Side-chain replacements in a minibinder against a bacterial TIR domain-containing protein

The target is a bacterial TIR domain-containing protein, and the sequence used here may represent one domain of it. The binding site spans several helical segments and the loops beside them.

Target sequence: MKPRKGVFLSHSTKDRKFVLSLARTLKGHRIPYWYSATHIAIARQWHDEIGKALKRCDWFLVVLTPDAVKSDWVKRELLFALSDNRYNKRIIPLLLKNCNYSDISWTLPSFQFVDFRNDIEAGFCRLFRLWGIVFKPAPKNLRRKKQKKRGQSR

Starting binder, 67 residues: LTEKEAALLSSLNLLARITREFRRKVRAVRESGYSGAEKERRIRHITRIFGEQSGAVLDIFRYIANQ

The predicted pose of the binder on its target:
């Protein structure tokens, strides 16, 4: 079942390059997305900010890397989504690099994840197949800039 | 159930799943062929991870309860 409200992109700030590519790919297929709110990770009301963000979305993607495993914010976002019945069967782990991802949540190994480690394009193809969407790689020359105005989070 | 009650129950269910995984992992180490020192090291690591994950879920539970 494909996303209708939006896709929440949980990630470490150190994985921004891949996440920007993921976001551009989602936009190219008219799928709304919302970035993780990592800049507010030191805010005292982190529960409110994560809760608000999750209400805007109906799918949750977590980018799995060694940096994500070390991120308290990624851990909080994932555990919050796991505690939310709206995301039942709508959490997709994206394996970008070898890592001890069970250290984020011991429930993760039971998930069906998408492997990006050796072939980014195959990873996108498999991700979009889960939604019943034909993946079409964007022509590099035509996807230079995104528009400045946006309801999308940064 | 109200939305709040459903969320509280979902958090408790997640905590129960994490607790079952903790018990399974500790049992697997105890039944392993590892040395006593290696078993102790591995159980400390498992216990630390359990504390981190269960603590975060309990923080979420308390937050929801205070809404």
């Amino acid at each position: 079942m494909k996303p209708r409200k939006g896709v929440f992109l949980s990630h470490s700030t150190k994985d921004r390059k891949f996440v920007l590519s993921l976001a551009r790919t989602l936009k190219g297929h008219r799928i709304p997305y919302w970035y993780s709110a990592t800049h507010i990770a030191i805010a005292r009301q982190w529960h409110d900010e994560i809760g608000k963000a999750l209400k805007r979305c109906d799918w949750f993607l977590v980018v799995l890397t060694p940096d994500a495993v070390k991120s308290d914010w990624v851990k909080r976002e994932l555990l919050f989504a796991l505690s939310d019945n709206r995301y039942n069967k709508r959490i997709i782990p994206l394996l970008l690099k070898n890592c001890n991802y069970s250290d984020i949540s011991w429930t993760l190994p039971s998930f069906q994840f998408v492997d990006f480690r050796n072939d980014i394009e195959a990873g996108f193809c498999r991700l979009f197949r889960l939604w019943g969407i034909v993946f079409k790689p964007a022509p590099k020359n035509l996807r230079r800039k995104k528009q400045k105005k946006r309801g999308q989070s940064r | 159930l109200t939305e709040k009650e459903a969320a509280l129950l979902s958090s408790l269910n997640l905590l129960a799943r994490i607790t079952r995984e903790f018990r399974r992992k500790v049992r697997a180490v105890r039944e392993s062929g590892y040395s006593g020192a290696e078993k102790e090291r591995r159980i400390r690591h498992i216990t630390r991870i359990f504390g981190e994950q269960s603590g975060a879920v309990l923080d979420i539970f308390r937050y929801i309860a205070n809404q």

None of these binders has been made or assayed, so all structures and binding outcomes are computed rather than measured. Each design is built on and compared with the reference, meaning the best sequence up to that point. Replacements always refer to the binder.

The starting binder presents two helices to the site. Its residues E21, F22, K25, I46, I49, F50 and Q53 gather around W106, which lies in a target loop. On helix 1, binder S10, L14 and R17 meet target S83, L82 and T107, respectively. On helix 2, binder E52 pairs with target K75, binder I60 lies against target L79 and F80, and binder Y63 reaches target H47, D48 and F80.

The first design carries S11R in helix 1, where the serine only grazes target S83. Once S11R is introduced, the predicted interaction with the target remains about as strong. The arginine hydrogen-bonds to target S83 and the backbone of F80, but binder Y63 loses its packing against F80. The gain and the loss may cancel, and the starting binder remains the reference.

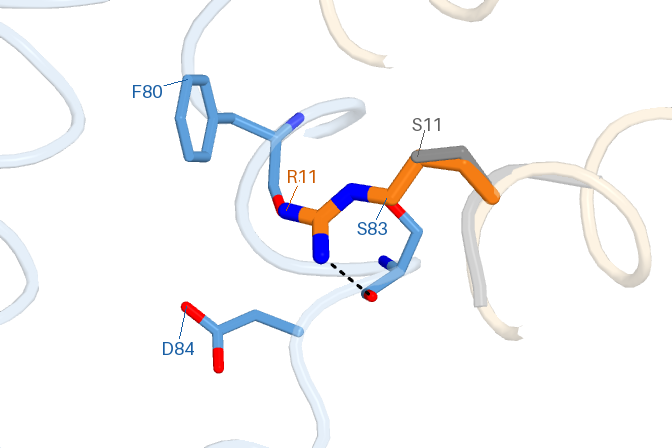
S11R near target F80, S83 and D84, with the old side chain in gray, the new one in orange and target residues in blue. Only one of the repeated predictions is pictured each time, with dashes for its possible hydrogen bonds; only those that persist from model to model count as bonds in the text.

The next design combines S10L, E21W and Y63F. In the reference, the serine hydrogen-bonds to target N85 and the S83 backbone, the glutamate rests on target W106, and the tyrosine hydrogen-bonds to target D48. The resulting binder is predicted to fall far short of the reference, and no reliable bound arrangement emerges. Loss of both hydroxyl groups or crowding by the tryptophan could be responsible, but their effects cannot be separated.

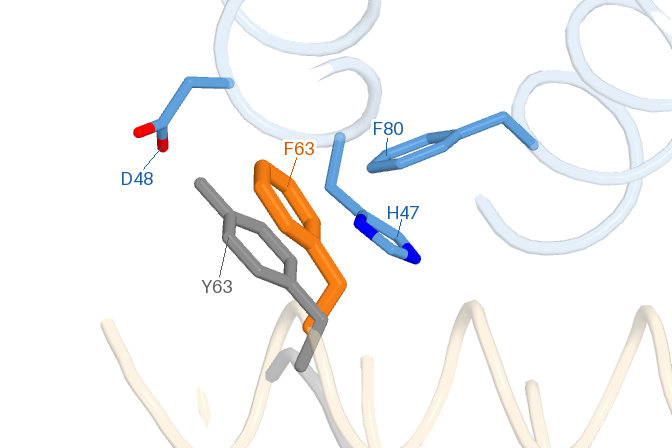
Y63F with target H47, D48 and F80, the variant superimposed on the earlier design's pose.

A56I enlarges a helix 2 alanine that scarcely reaches target L79. Calculations indicate that this replacement strongly favors complex formation. The isoleucine lies against target K75, R76 and L79, and binder L14 gains contact with target S83. The larger hydrocarbon probably fills space left open by alanine, burying the leucine and the nonpolar stems of the two basic side chains. This design becomes the reference.

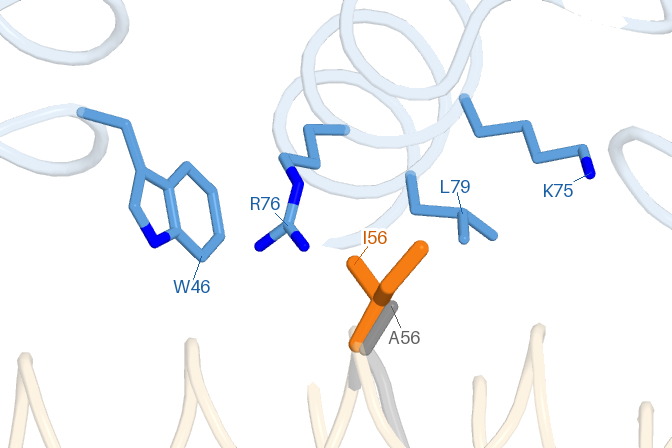
A56I with target W46, K75, R76 and L79.

I49L moves the branch point of a helix 2 side chain that contacts target D103 and W106. Upon this replacement, the complex is expected to form about as readily. Leucine keeps the same partners, while binder I18 gains contact with target W106 and binder Q53 loses a hydrogen bond to the target S102 backbone. Either isomer appears to supply adequate nonpolar surface, and the reference keeps isoleucine.

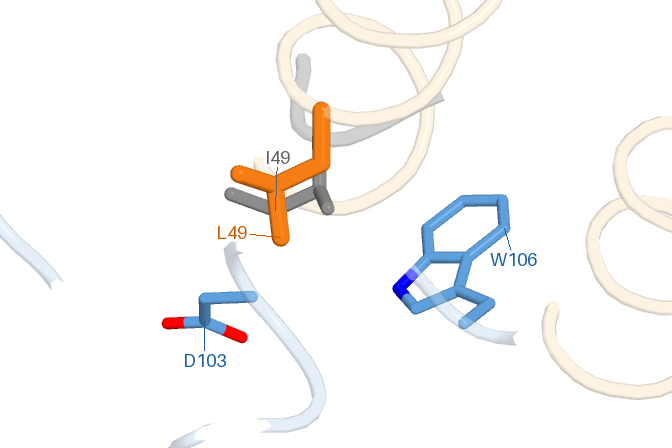
I49L beside target D103 and W106.

E52P replaces the helix 2 glutamate that forms a salt bridge with target K75. Against the target, this variant is predicted to perform worse than the reference. Proline makes only marginal contact with the lysine, and neighboring binder Q53 loses its hydrogen bonds to the target backbone at S102 and D103. The cost probably reflects both the missing charge and local distortion, since proline lacks the amide hydrogen that a regular helix uses.

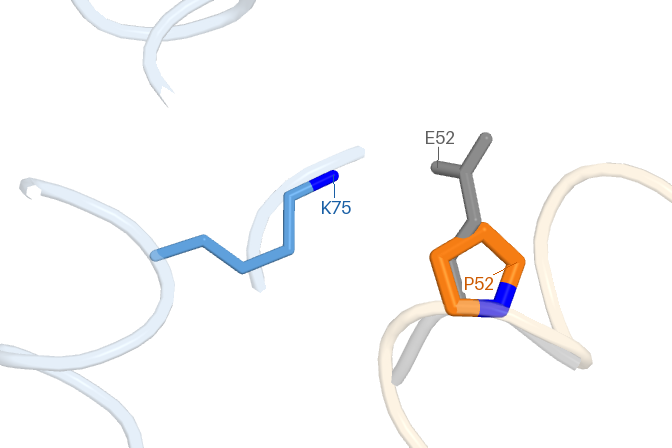
E52P opposite target K75.

E21L puts a nonpolar residue in place of the helix 1 glutamate resting on target W106. With leucine introduced, the modelled interaction is essentially unaltered in strength. The new side chain touches target W106 and T107, and binder I18 also meets W106. These added contacts bring no clear benefit, which suggests that the position has little need of either charge or extra hydrophobicity. The glutamate stays.

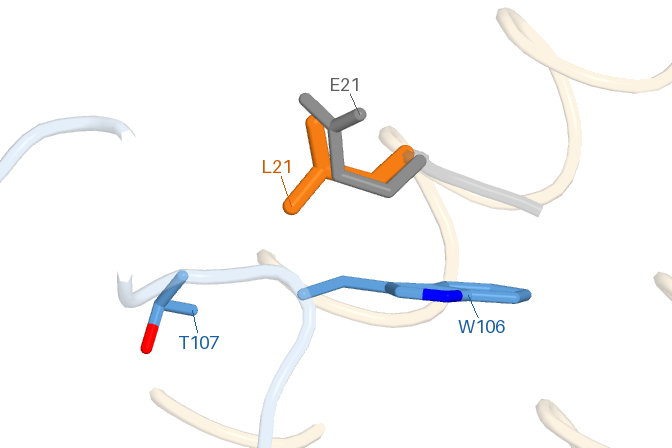
E21L with target W106 and T107.

I49Q, I56R and Y63H together alter helix 2. The original residues contact target D103 and W106, target K75, R76 and L79, and target H47, D48 and F80, respectively. In the computed assessment, this binder greatly underperforms the reference and cannot be placed on the target with confidence. Arginine at 56 would bring positive charge beside target K75 and R76, a plausible source of repulsion, although the other replacements may also contribute.

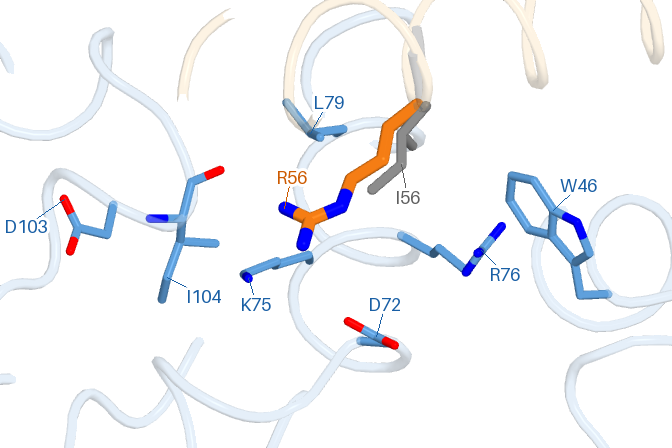
I56R overlaid on the earlier design's pose, among target residues including D72, K75, R76 and L79.

Another design joins E21K in helix 1 with F50V and D59G in helix 2. The glutamate and phenylalanine both lie against target W106, whereas the aspartate only brushes target W46 and H47. Calculations indicate that the combination strongly disfavors complex formation. The lysine and valine still touch W106, the lysine hydrogen-bonds to its backbone, and the glycine backbone bonds to target H47. However, binder Q53 stops packing against W106 and trades its backbone partner S102 for I104, while binder E52 approaches the like-charged target D72. Thinner packing around the tryptophan, repulsion and a helix loosened by glycine are all possible causes.

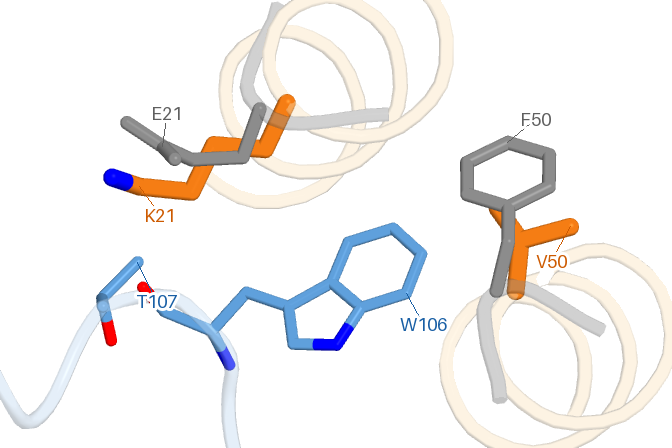
E21K and F50V near target W106 and T107.

L14Y, I49L and Y63W are then introduced together. The helix 1 leucine contacts target L82 and S83, the isoleucine target D103 and W106, and the tyrosine target H47, D48 and F80. Upon these replacements, the complex is predicted to form more readily. Binder Y14 lies against target L79, L82, S83 and T107 and hydrogen-bonds to S105 and T107, while positions 49 and 63 keep their partners. Binder S10 engages target N85 more fully, and binder V57 and I60 lose contact with target L79. The tyrosine is a plausible contributor, with its ring on a target helix and its hydroxyl reaching a polar loop, but no variant isolates it. All three replacements enter the reference.

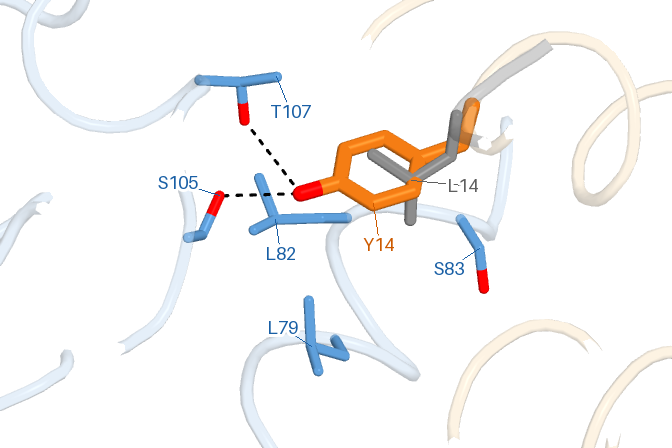
L14Y among target L79, L82, S83, S105 and T107.

R44A shortens a helix 2 arginine that has no persistent contact with the target. The variant performs on par with the reference in the prediction. Alanine has no steady partner either, as expected for a position outside the interface, and the replacement is not retained.

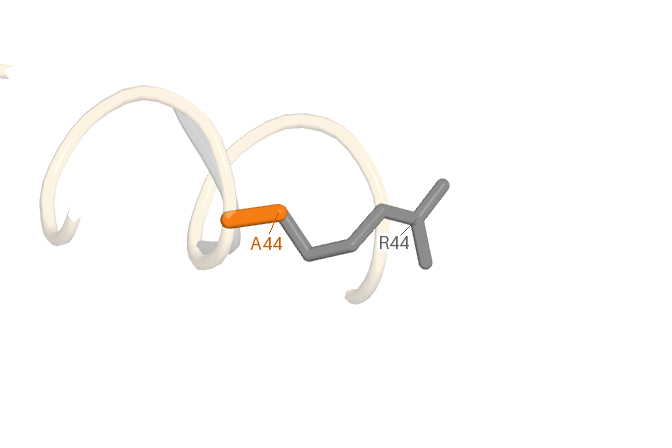
R44A, with no target residue near enough to be drawn.

Q67R changes the binder's C-terminal residue, which lies beyond helix 2 and only skims target D48. Once it is introduced, the predicted interaction persists at about the same strength. Despite its complementary charge, the arginine finds no stable partner, perhaps because the chain end is mobile. The reference is unchanged.

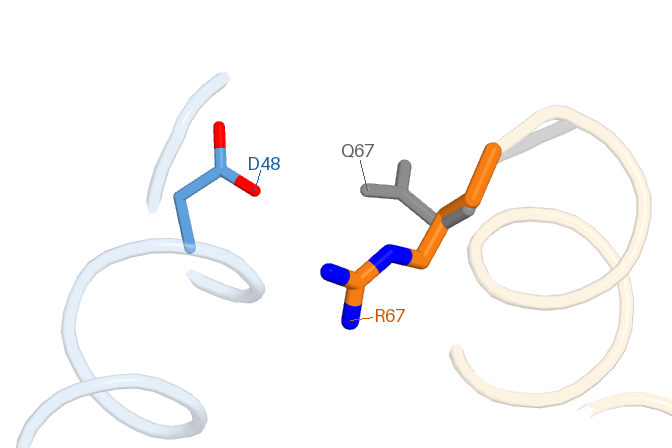
Q67R and target D48.

W63A removes the helix 2 indole that contacts target H47, D48 and F80 and hydrogen-bonds to D48. When assessed, this binder is predicted to perform much like the reference. Alanine retains only the contact with H47, so the contacts alone do not explain the outcome. A large ring here appears dispensable in this background, although tryptophan stays in the reference.

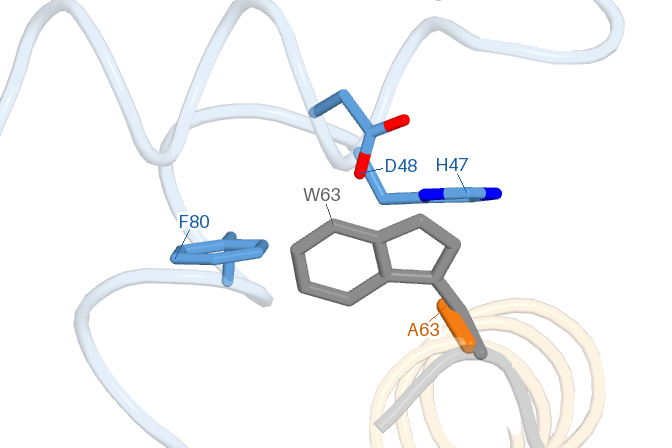
W63A with target H47, D48 and F80.

S10H replaces the helix 1 serine that now hydrogen-bonds to the target backbone at S83 and N85. Calculations indicate that histidine disfavors complex formation. It touches target S83, D84, N85 and N88 and bonds to the L82 backbone, but the serine's hydrogen bonds disappear, as does the bond from binder Y14 to target T107. A small hydroxyl probably fits this stretch of backbone better than a ring does, and serine is kept.

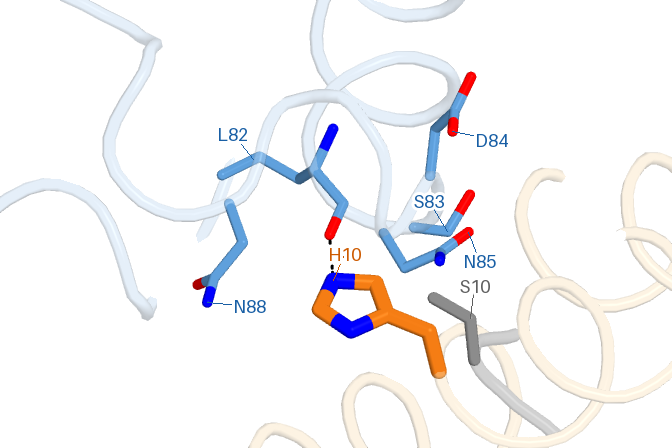
S10H near target L82, S83, D84, N85 and N88.

S11R is examined again on the current reference, where the serine still makes only glancing contact with target S83. Upon this replacement, the complex is expected to form more readily. The arginine hydrogen-bonds to target S83 and the F80 backbone and lies along S83 and D84. Binder V57 gains contact with target L79 and S83, although binder Q53 loses its bond to the target D103 backbone. The long cationic side chain may suit the nearby carbonyl and aspartate. Position 63 also loses no packing this time, which may explain the difference from the earlier neutral result. R11 is carried forward.

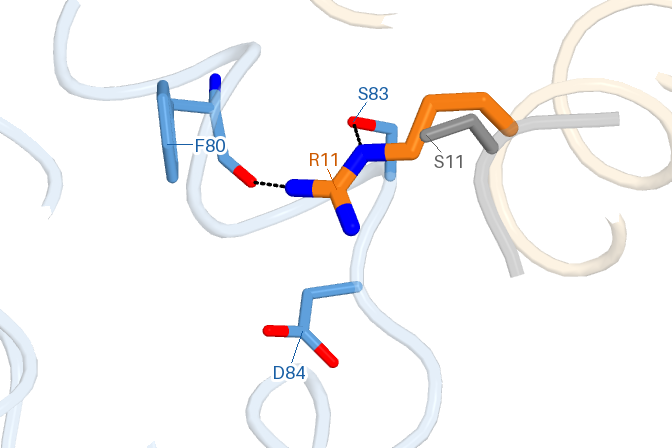
S11R with target F80, S83 and D84.

Q53M replaces a helix 2 glutamine that runs along target I104, S105 and W106 and hydrogen-bonds to the W106 backbone. Against the target, the modelled variant performs about as well as the reference. Methionine keeps the packing without the hydrogen bond, and binder V57 loses contact with target L79. Length and shape may matter more here than the amide does. Glutamine is retained.

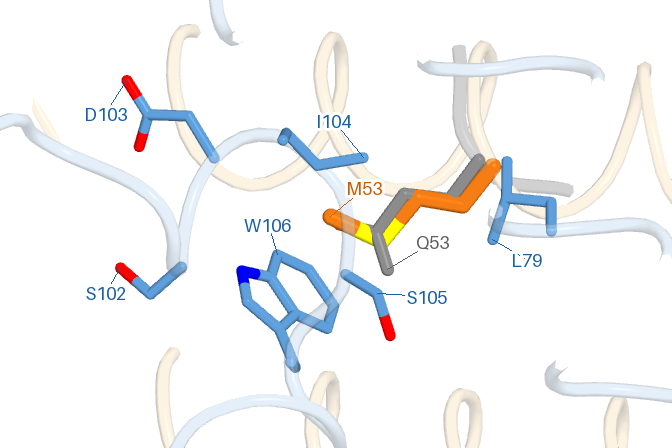
Q53M with target L79 and the target segment from S102 to W106.

R11A truncates the helix 1 arginine that engages target F80, S83 and D84. Once alanine is introduced, the predicted interaction weakens. It hardly reaches S83, and binder V57 loses contact with target L79 and S83, although binder Q53 regains its bond to the target D103 backbone. This mirrors the preceding S11R result and suggests that arginine's reach is useful in this background. The reference keeps R11.

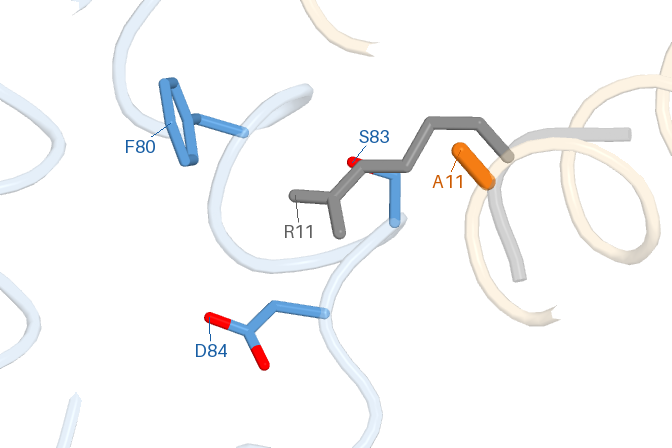
R11A beside target F80, S83 and D84.

R11T and I18F in helix 1 are combined with Q53K in helix 2. The arginine hydrogen-bonds to target F80 and S83, the isoleucine lightly touches target W106 and T107, and the glutamine follows target I104 through W106. This binder is predicted to underperform the reference by a wide margin, and its position on the target is too uncertain to assign contacts. Lost reach at 11, crowding at 18 and a partly buried charge at 53 could each contribute.

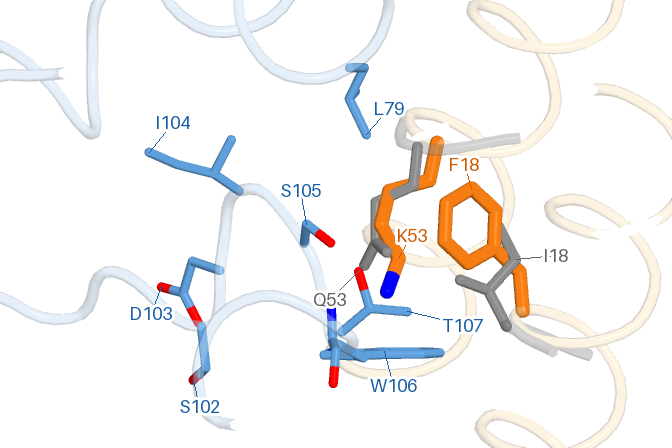
Q53K and I18F placed on the earlier design's pose, with target L79 and target S102 through T107.

The best design of the series carries S11R, L14Y, I49L, A56I and Y63W. It is predicted to bind far better than the starting binder, and its interface is modelled with confidence.

Final binder sequence: LTEKEAALLSRLNYLARITREFRRKVRAVRESGYSGAEKERRIRHITRLFGEQSGIVLDIFRWIANQ

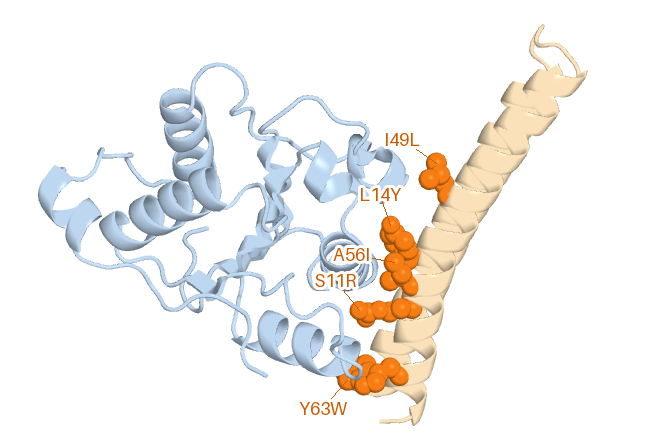
The whole final complex, with the target in pale blue, the binder in pale orange and side chains that differ from the start as orange spheres.

The predictions favor a binder that covers the target helix from K75 to S83 while enclosing target W106. The clearest preference is for isoleucine over alanine at binder position 56, supplying nonpolar bulk against target K75, R76 and L79. On helix 1, they favor a small hydrogen-bonding serine at 10 and, with the other retained replacements present, arginine at 11. Tyrosine at 14 links the target helix to the W106 loop, although its support comes from a combined design. Binder F22, I46, L49 and F50 provide a hydrophobic surround for the tryptophan, and an acidic residue at binder 52 complements target K75.

The predictions leave latitude at binder positions 21, 44, 49, 53, 63 and 67, where the single replacements examined change little. They disfavor proline at 52, histidine at 10 and shortening R11 to alanine. Positive charge at 53 or 56, a smaller residue at 50 and glycine within helix 2 also warrant caution, though each appears only alongside other replacements.